The target is sporulation initiation phosphotransferase F from Burkholderiaceae.

Target sequence: MTKRVLIADDDDDALSCLANLLTGLGHQVAQASSGVQALDVARQFAPEVVILDLGMSPMDGLSAARALRALPEGPAMLLVALTGWGQPQHHAMTQEAGFDIHLVKPVSIDQLGFILSMTQP

Starting nanobody, numbered sequentially along the chain: QVQLVESGGGLVQAGDSLRLACAASGISPSSLIVGWFRQAPGKEREYIARILGPGDAAYYADSVKGRYTISRDNAKNTAYLQMNSLKPEDTANYYCAAVPPFVSGDTSEALGYWGQGTQVTVSS

The two are predicted to dock like this:
Amino acid sequence: MTKRVLIADDDDDALSCLANLLTGLGHQVAQASSGVQALDVARQFAPEVVILDLGMSPMDGLSAARALRALPEGPAMLLVALTGWGQPQHHAMTQEAGFDIHLVKPVSIDQLGFILSMTQP
Amino acid sequence: QVQLVESGGGLVQAGDSLRLACAASGISPSSLIVGWFRQAPGKEREYIARILGPGDAAYYADSVKGRYTISRDNAKNTAYLQMNSLKPEDTANYYCAAVPPFVSGDTSEALGYWGQGTQVTVSS
Repeated sequence: MTKRVLIADDDDDALSCLANLLTGLGHQVAQASSGVQALDVARQFAPEVVILDLGMSPMDGLSAARALRALPEGPAMLLVALTGWGQPQHHAMTQEAGFDIHLVKPVSIDQLGFILSMTQP
Repeated sequence: QVQLVESGGGLVQAGDSLRLACAASGISPSSLIVGWFRQAPGKEREYIARILGPGDAAYYADSVKGRYTISRDNAKNTAYLQMNSLKPEDTANYYCAAVPPFVSGDTSEALGYWGQGTQVTVSS
């Protein structure tokens, strides 16, 4: 099923690669290059899934997740952290910030497809 | 190996209640994200509910809001779907799915898990 997916990463090449992959899976993709931009896009795009790369700025990604949860549709969003941070304390940080899933890079097309299937009506 | 087993389906009358269970084995019980899906004959599989996080935050599709409640018992490694005020259009095969909230970067590993399904039939 087609999902509205917002992705955020300050690495333009990573953004383009992930956007192409998700579009190839049949989804609508919106892109953001910062946490602030992700919030602005989310208000208009109404994403069902948000994938944030925390490597942009550790505090921006975590702060963005908290702010997304505060939006009217925020509690229904599936928030996914996509990051190089692979230690248990990093999972605790993303969990506390409101992320539902913490994915350590690299990720496969099959992993993304399965995760996206767990969303919205 | 991780396995999900659904139970609690059956034949009931409209207005009845059922409680489905999704028991997980082979994985740490307390952190799974669990979703319930259903597939009626001739239709695509429909997302209906999920439960996630340490606070057991629950989310529902509009078609079941107010009638269904998802919960879990981490000590039993089991998620539940309480279905009330059942209607004939709720007739479907019900599946649970689960994904760990922390997924390593090993792309050769399993992504997430599906149960085999349990049939719910609601007669008028």

All structures and binding changes below are computed predictions, not measurements.

## Variant 1

Pro101→Ala/Phe102→Gly/Gly105→Lys/Leu111→Gln, all in the binder's CDR3, gives a predicted loss against the starting design. Originally, Pro101 and Phe102 rest against target His91, Leu111 meets target Gln111, and the backbones of Pro101 and Gly105 hydrogen-bond to those of target His102 and Val104. The variant cannot be placed reliably. Removing the aromatic ring may contribute, but no replacement is isolated.

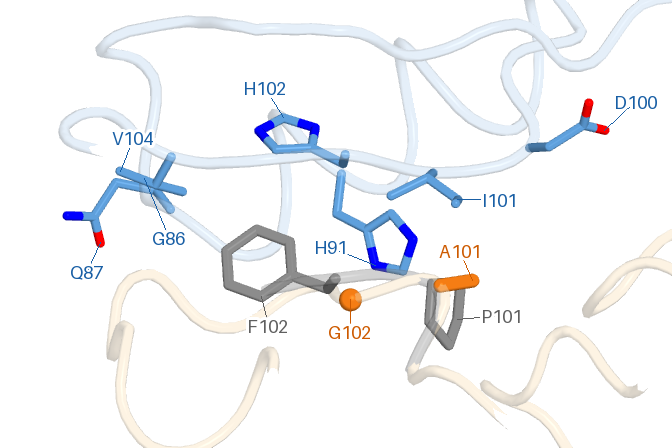
Phe102→Gly and Pro101→Ala, overlaid on the earlier pose near target His91, His102 and Val104, with old side chains gray, new ones orange and target residues blue. Dashes in these pictures mark polar contacts in a single prediction; the text goes by what most predictions agree on, which may be fewer bonds.

## Variant 2

Val99→Pro in CDR3 is a poorer predicted binder than the starting design. Valine lies against the hydrophobic target residues Phe114 and Met118, whereas the proline variant has no dependable binding geometry. Proline restricts the backbone and removes its amide hydrogen, which may disturb the base of the loop.

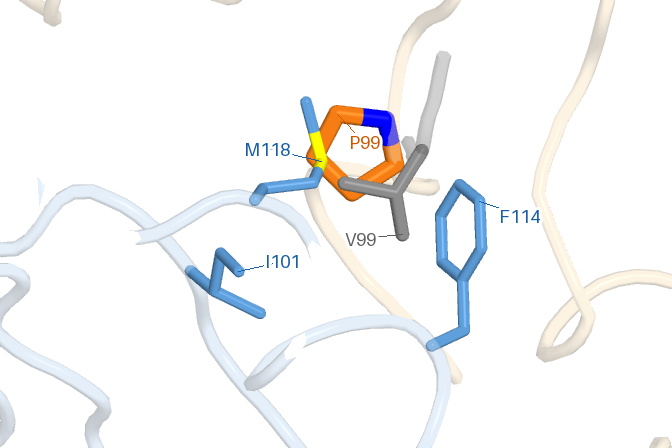
Val99→Pro with target Ile101, Phe114 and Met118.

## Variant 3

Pro100→Arg in CDR3 gives a predicted gain and becomes the running best. Both residues only graze target Ile101, so direct contact does not explain the result. Elsewhere, the backbone of binder Glu109 gains a hydrogen bond to target Gln111, suggesting that the loop settles differently without the proline.

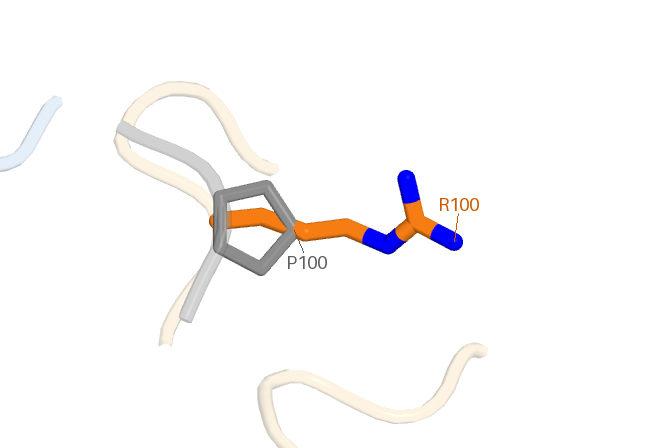
Pro100→Arg, with no target residue close enough to be drawn.

## Variant 4

Leu52→Phe/Tyr59→Glu/Asp106→Gln/Glu109→Arg scores below the running best in the prediction. In CDR2, position 52 stays marginal, while Glu59 loses the tyrosine's hydrogen bond to the target Pro75 backbone and its close fit against Pro75 and Ala76. In CDR3, positions 106 and 109 lose their backbone hydrogen bonds to target Gln111. Weakening both loops plausibly outweighs a new bond from binder Arg50 to the target Met118 backbone.

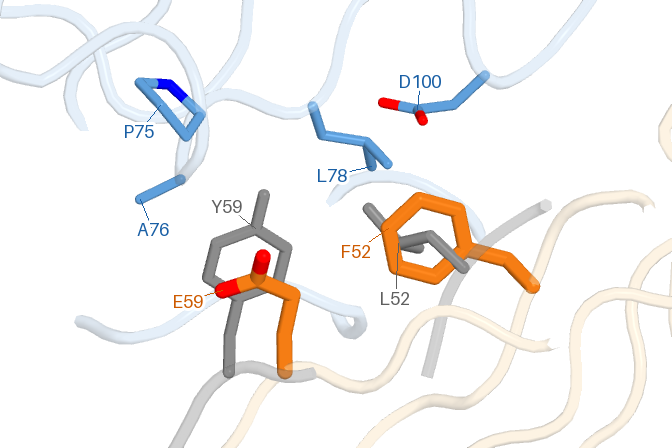
Tyr59→Glu and Leu52→Phe with target Pro75, Ala76 and Asp100.

## Variant 5

Phe102→Leu/Thr107→Ser/Tyr113→Gln in CDR3 leaves predicted binding about level and is not kept. The pose shifts, and Leu102 covers target His91, His102 and Val104 as phenylalanine did, also reaching Gly86. Ser107 gives up the threonine's contacts with target residues 106 to 108, and position 113 stays peripheral. New backbone hydrogen bonds along CDR3 may offset those lost at binder Tyr59 and Pro101.

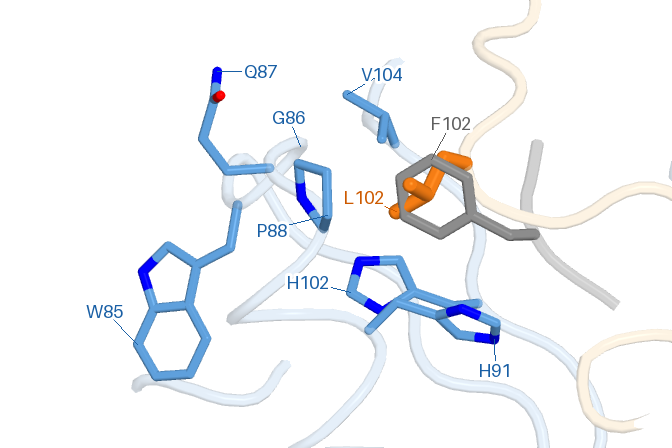
Phe102→Leu with target Gly86, His91, His102 and Val104.

## Variant 6

A large predicted loss follows Arg50→Tyr/Tyr59→Phe/Glu109→Gln. In the running best, CDR2 residues Arg50 and Tyr59 hydrogen-bond to the backbone of target Ala76 and Pro75, and the backbone of CDR3 Glu109 bonds to target Gln111. The variant's placement is uncertain. Losing the guanidinium at 50 and the hydroxyl at 59 together could release CDR2 from the target.

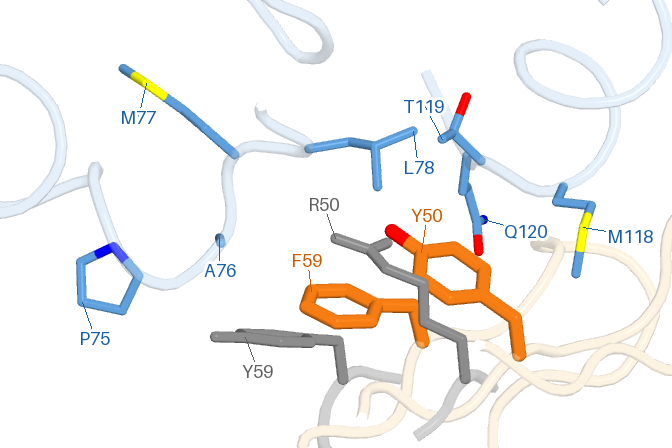
Arg50→Tyr and Tyr59→Phe with target Pro75, Ala76 and Met118.

## Variant 7

Tyr59→Lys/Phe102→Leu/Gly105→Leu/Asp106→Glu is a much poorer predicted binder. No reliable complex emerges to compare with the earlier contacts of CDR2 Tyr59 with target Pro75, or the CDR3 backbone bonds from Gly105 and Asp106 to target Val104 and Gln111. Leu102 was tolerated in variant 5, so suspicion falls more on the others, such as the lost ring at 59 or added bulk at 105.

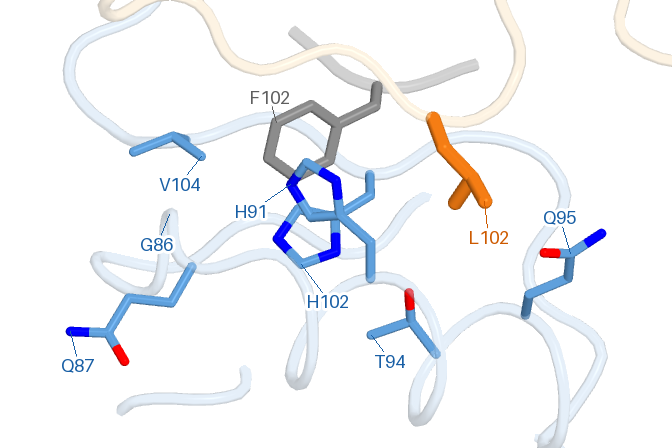
Phe102→Leu with target His91, His102 and Val104.

## Variant 8

Leu52→Thr/Pro101→Thr/Val103→Ala/Leu111→Phe produces a large predicted gain, and all four replacements enter the running best. In CDR3, Phe111 keeps the leucine's contacts with target Gln111, Phe114 and Ile115 and extends to Ile101 and Leu103. Thr101 and Ala103 preserve backbone pairing with the target strand at His102 and Val104, although Ala103 no longer leans on Leu103. In CDR2, Thr52 makes no lasting contact, while Arg50 gains a bond to the target Met118 backbone. Fuller coverage of the hydrophobic patch is a plausible cause, but the credit cannot be assigned from this variant.

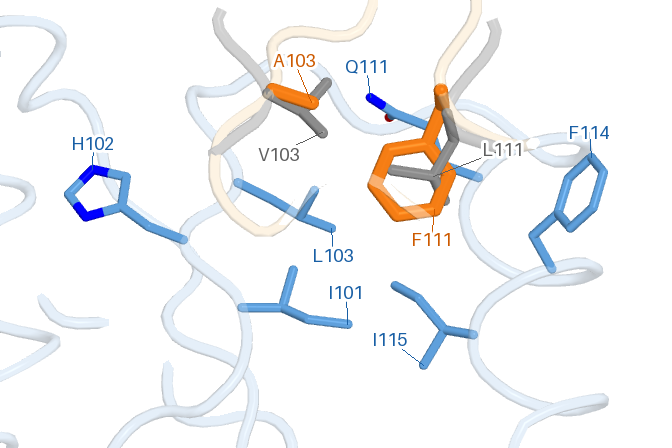
Leu111→Phe and Val103→Ala with target Ile101, Leu103, Phe114 and Ile115.

## Variant 9

With Thr101→Asp in CDR3, the design scores far below the running best in the prediction. Aspartate hydrogen-bonds to target His91 and the His102 backbone, but the threonine's backbone pairing with His102 disappears. Binder Arg50 gains a salt bridge to target Asp100 while losing its bonds to Met118 and Thr119. The new polar contacts may not repay these losses and the cost of partly burying a carboxylate.

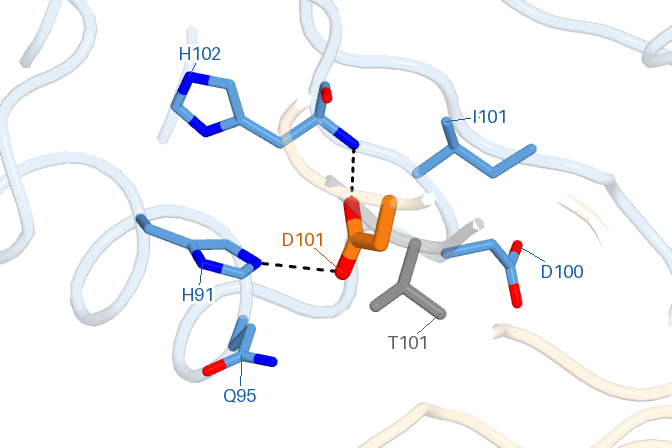
Thr101→Asp with target His91, Asp100 and His102.

## Variant 10

Ala103→Val, restoring the original CDR3 residue, gives a predicted loss. Both residues pair through their backbone with target His102 and Val104, and valine also regains contact with Leu103, so the contacts alone do not explain the outcome. Alanine is favored in this background, perhaps because it leaves room for binder Phe111 at the same target leucine.

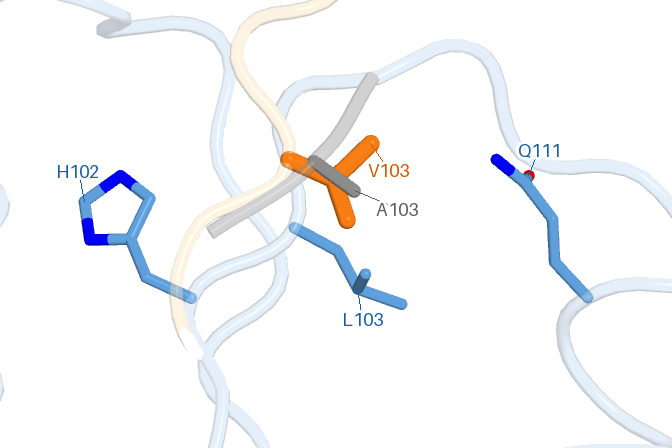
Ala103→Val with target His102, Leu103 and Gln111.

## Variant 11

Val99→Ile/Phe102→Arg/Ser104→Gly/Phe111→Ser, all in CDR3, is a far poorer predicted binder. Ile99 reaches more of the hydrophobic patch, but Ser111 abandons it, only brushing target Gln111. Arg102 bonds to the target Gly86 backbone yet loses the ring's contacts with His102 and Val104, and Gly104 loosens the hold on target Val104 and Gln111. Lost nonpolar coverage is a likely contributor.

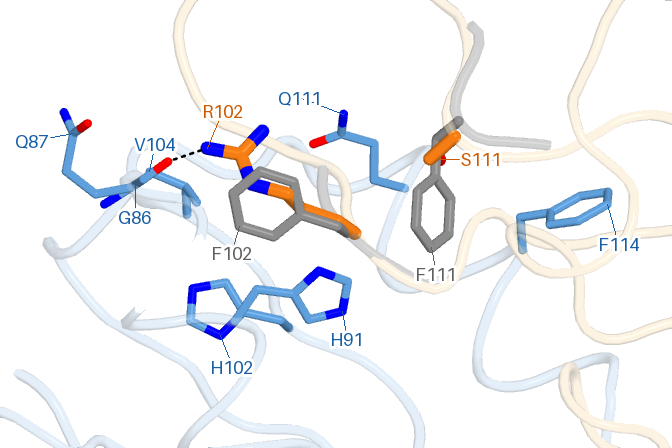
Phe102→Arg and Phe111→Ser with target Gly86, His91, Gln111 and Phe114.

## Variant 12

Gly105→Ala in CDR3 scores above the running best in the prediction and replaces it. Glycine made a backbone hydrogen bond with target Pro106, whereas alanine sits only loosely near Val104, Pro106, Ser108 and Gln111. The contacts do not account for the gain, though alanine's lower flexibility might help hold the loop in shape.

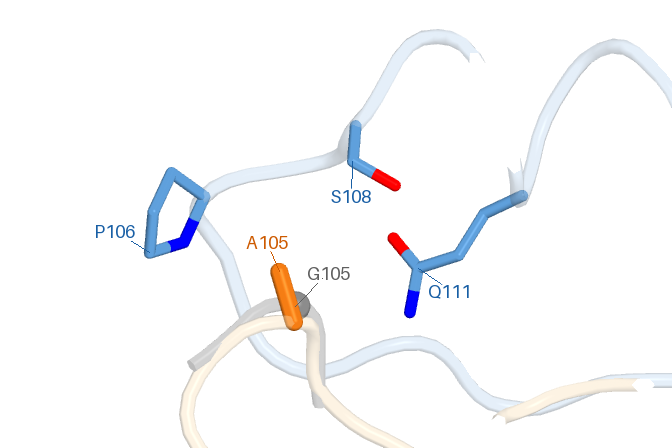
Gly105→Ala with target Pro106, Ser108 and Gln111.

## Variant 13

Phe102→Tyr in CDR3 makes little predicted difference and is not carried forward here. The ring still lies against target Gly86, His91, His102 and Val104, and the hydroxyl adds a hydrogen bond to the Gly86 backbone. That bond may only compensate for the water the hydroxyl has to shed.

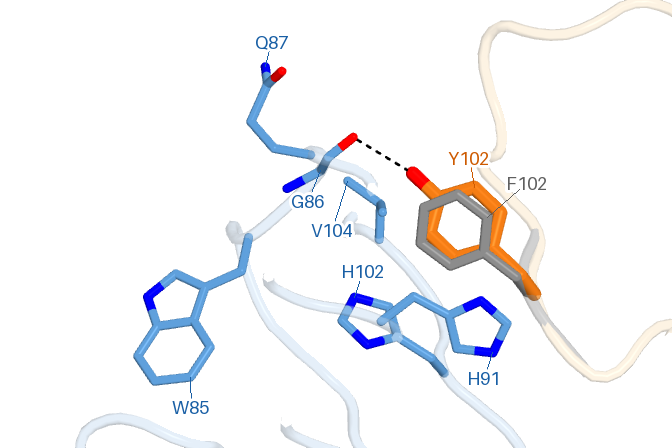
Phe102→Tyr with target Gly86, His91, His102 and Val104.

## Variant 14

Arg50→Tyr/Thr101→Asn/Phe111→Val/Tyr113→Phe brings a large predicted loss, and the binder has no trustworthy placement. Tyr113 was peripheral, but CDR2 Arg50 bonded to the backbone of target Ala76 and Met118, CDR3 Thr101 paired with target His102, and Phe111 covered the hydrophobic patch. Altering these anchors together probably removes too much support.

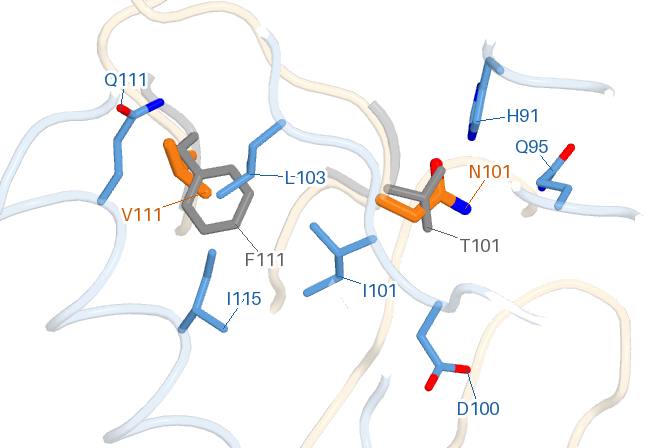
Phe111→Val and Thr101→Asn with target His91, Ile101, Leu103 and Ile115.

## Variant 15

In the prediction, Thr52→Arg/Phe102→Leu/Phe111→Tyr scores far below the running best. In CDR2, Arg52 turns a marginal contact into a salt bridge with target Asp100 and bonds to the Phe99 backbone. In CDR3, however, Leu102 loses target Gly86 and Val104, and Tyr111 retains only target Gln111. A hydroxyl may be unwelcome in the nonpolar site that Phe111 filled, although this replacement is not tested alone.

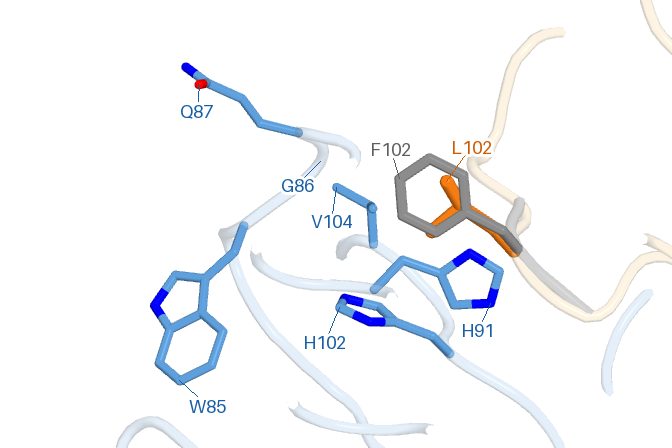
Phe102→Leu with target Gly86, His91, His102 and Val104.

## Variant 16

Leu32→Tyr/Ala57→Ser/Phe102→Tyr is a better predicted binder and becomes the running best. Positions 32 in CDR1 and 57 in CDR2 make no persistent target contact before or after. Tyr102 again bonds to the target Gly86 backbone, while binder Arg50 and Ala105 gain contacts with target Leu78 and Pro106. Since Tyr102 alone was neutral, the other replacements may act indirectly or in combination with it.

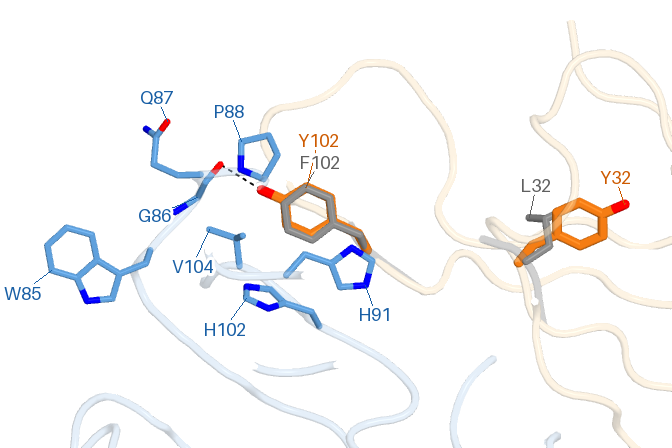
Phe102→Tyr and Leu32→Tyr, with target Gly86, His91, His102 and Val104.

## Variant 17

Tyr59→Phe/Val99→Ala/Thr101→Lys causes a large predicted loss. The complex is too uncertain for new contacts to be read. CDR2 loses the hydroxyl that bonded to target Pro75, and CDR3 loses part of the side chain that met target Phe114 and Met118. A long, charged residue also replaces Thr101, whose backbone bonded to target His91 and His102. Any of these could contribute.

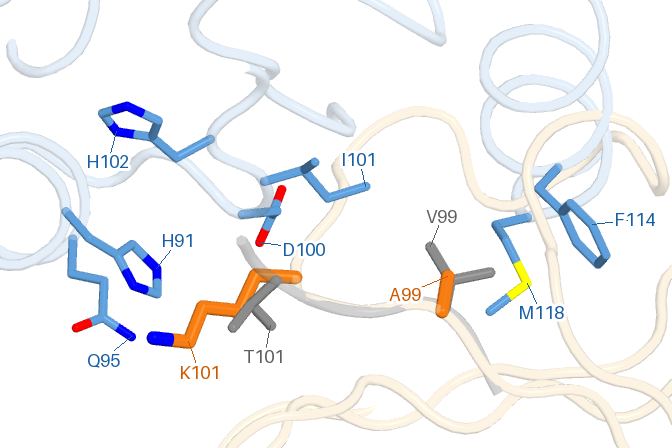
Thr101→Lys and Val99→Ala, overlaid on the earlier pose near target His91, His102, Phe114 and Met118.

## Variant 18

Ile33→Leu/Tyr102→Lys/Gly112→Ala is a much poorer predicted binder than the running best. In CDR1, Leu33 keeps target Ile101 and Met118 but loses Asp100. In CDR3, Ala112 moves into closer contact with target Phe114, and Lys102 keeps the bond to Gly86 but loses Val104. Framework Phe37 trades target Met118 for Phe114. As in variant 11, a positive charge at 102 may suit the site less than a ring, though the other replacements could share responsibility.

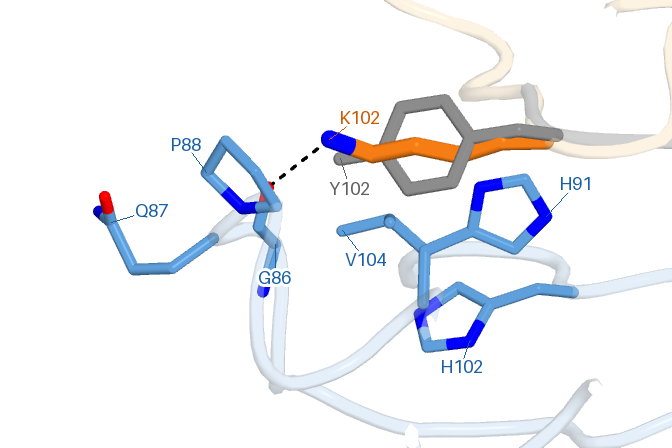
Tyr102→Lys with target Gly86, His91, His102 and Val104.

## Final design

Variant 16 is the best overall, a far better predicted binder than the start, with a confidently modelled interface. It carries Leu32→Tyr/Leu52→Thr/Ala57→Ser/Pro100→Arg/Pro101→Thr/Phe102→Tyr/Val103→Ala/Gly105→Ala/Leu111→Phe.

Final sequence: QVQLVESGGGLVQAGDSLRLACAASGISPSSYIVGWFRQAPGKEREYIARITGPGDSAYYADSVKGRYTISRDNAKNTAYLQMNSLKPEDTANYYCAAVRTYASADTSEAFGYWGQGTQVTVSS

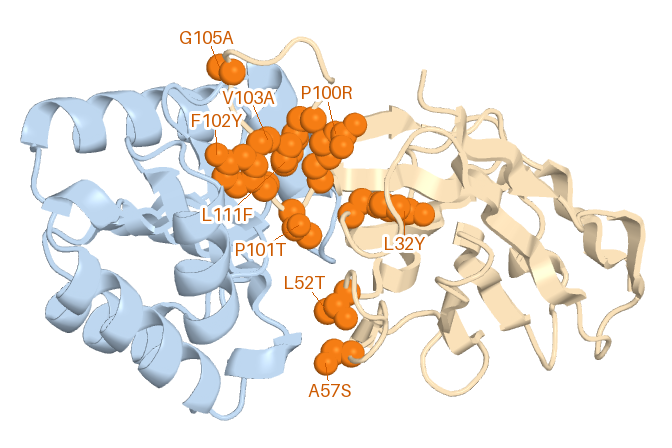
The final complex, with the target pale blue, the binder pale orange and side chains that differ from the start as orange spheres.

The predictions favor a CDR3 that pairs its backbone with target His102 and Val104, using a neutral residue such as threonine at binder position 101 and alanine at 103. Position 102 takes phenylalanine or tyrosine against target His91, with leucine tolerated in one background. Arginine is preferred to proline at 100, and alanine to glycine at 105, possibly through loop shape.

The hydrophobic target surface of Ile101, Leu103, Phe114, Ile115 and Met118 is best covered by binder Phe111 and Val99, supported by Ile33 and framework Phe37, Tyr47 and Trp114. In CDR2, the favored designs keep Arg50 and Tyr59 as hydrogen-bond donors to the target backbone at Pro75, Ala76 and Met118.

Single replacements argue against proline at 99, aspartate at 101 and, alongside Phe111, valine at 103. Combined replacements argue less directly against positive charge at 102, small or polar residues at 111, bulk at 105 and replacing Arg50 or Tyr59. New salt bridges to target Asp100 do not rescue predicted binding when backbone pairing or hydrophobic coverage is lost.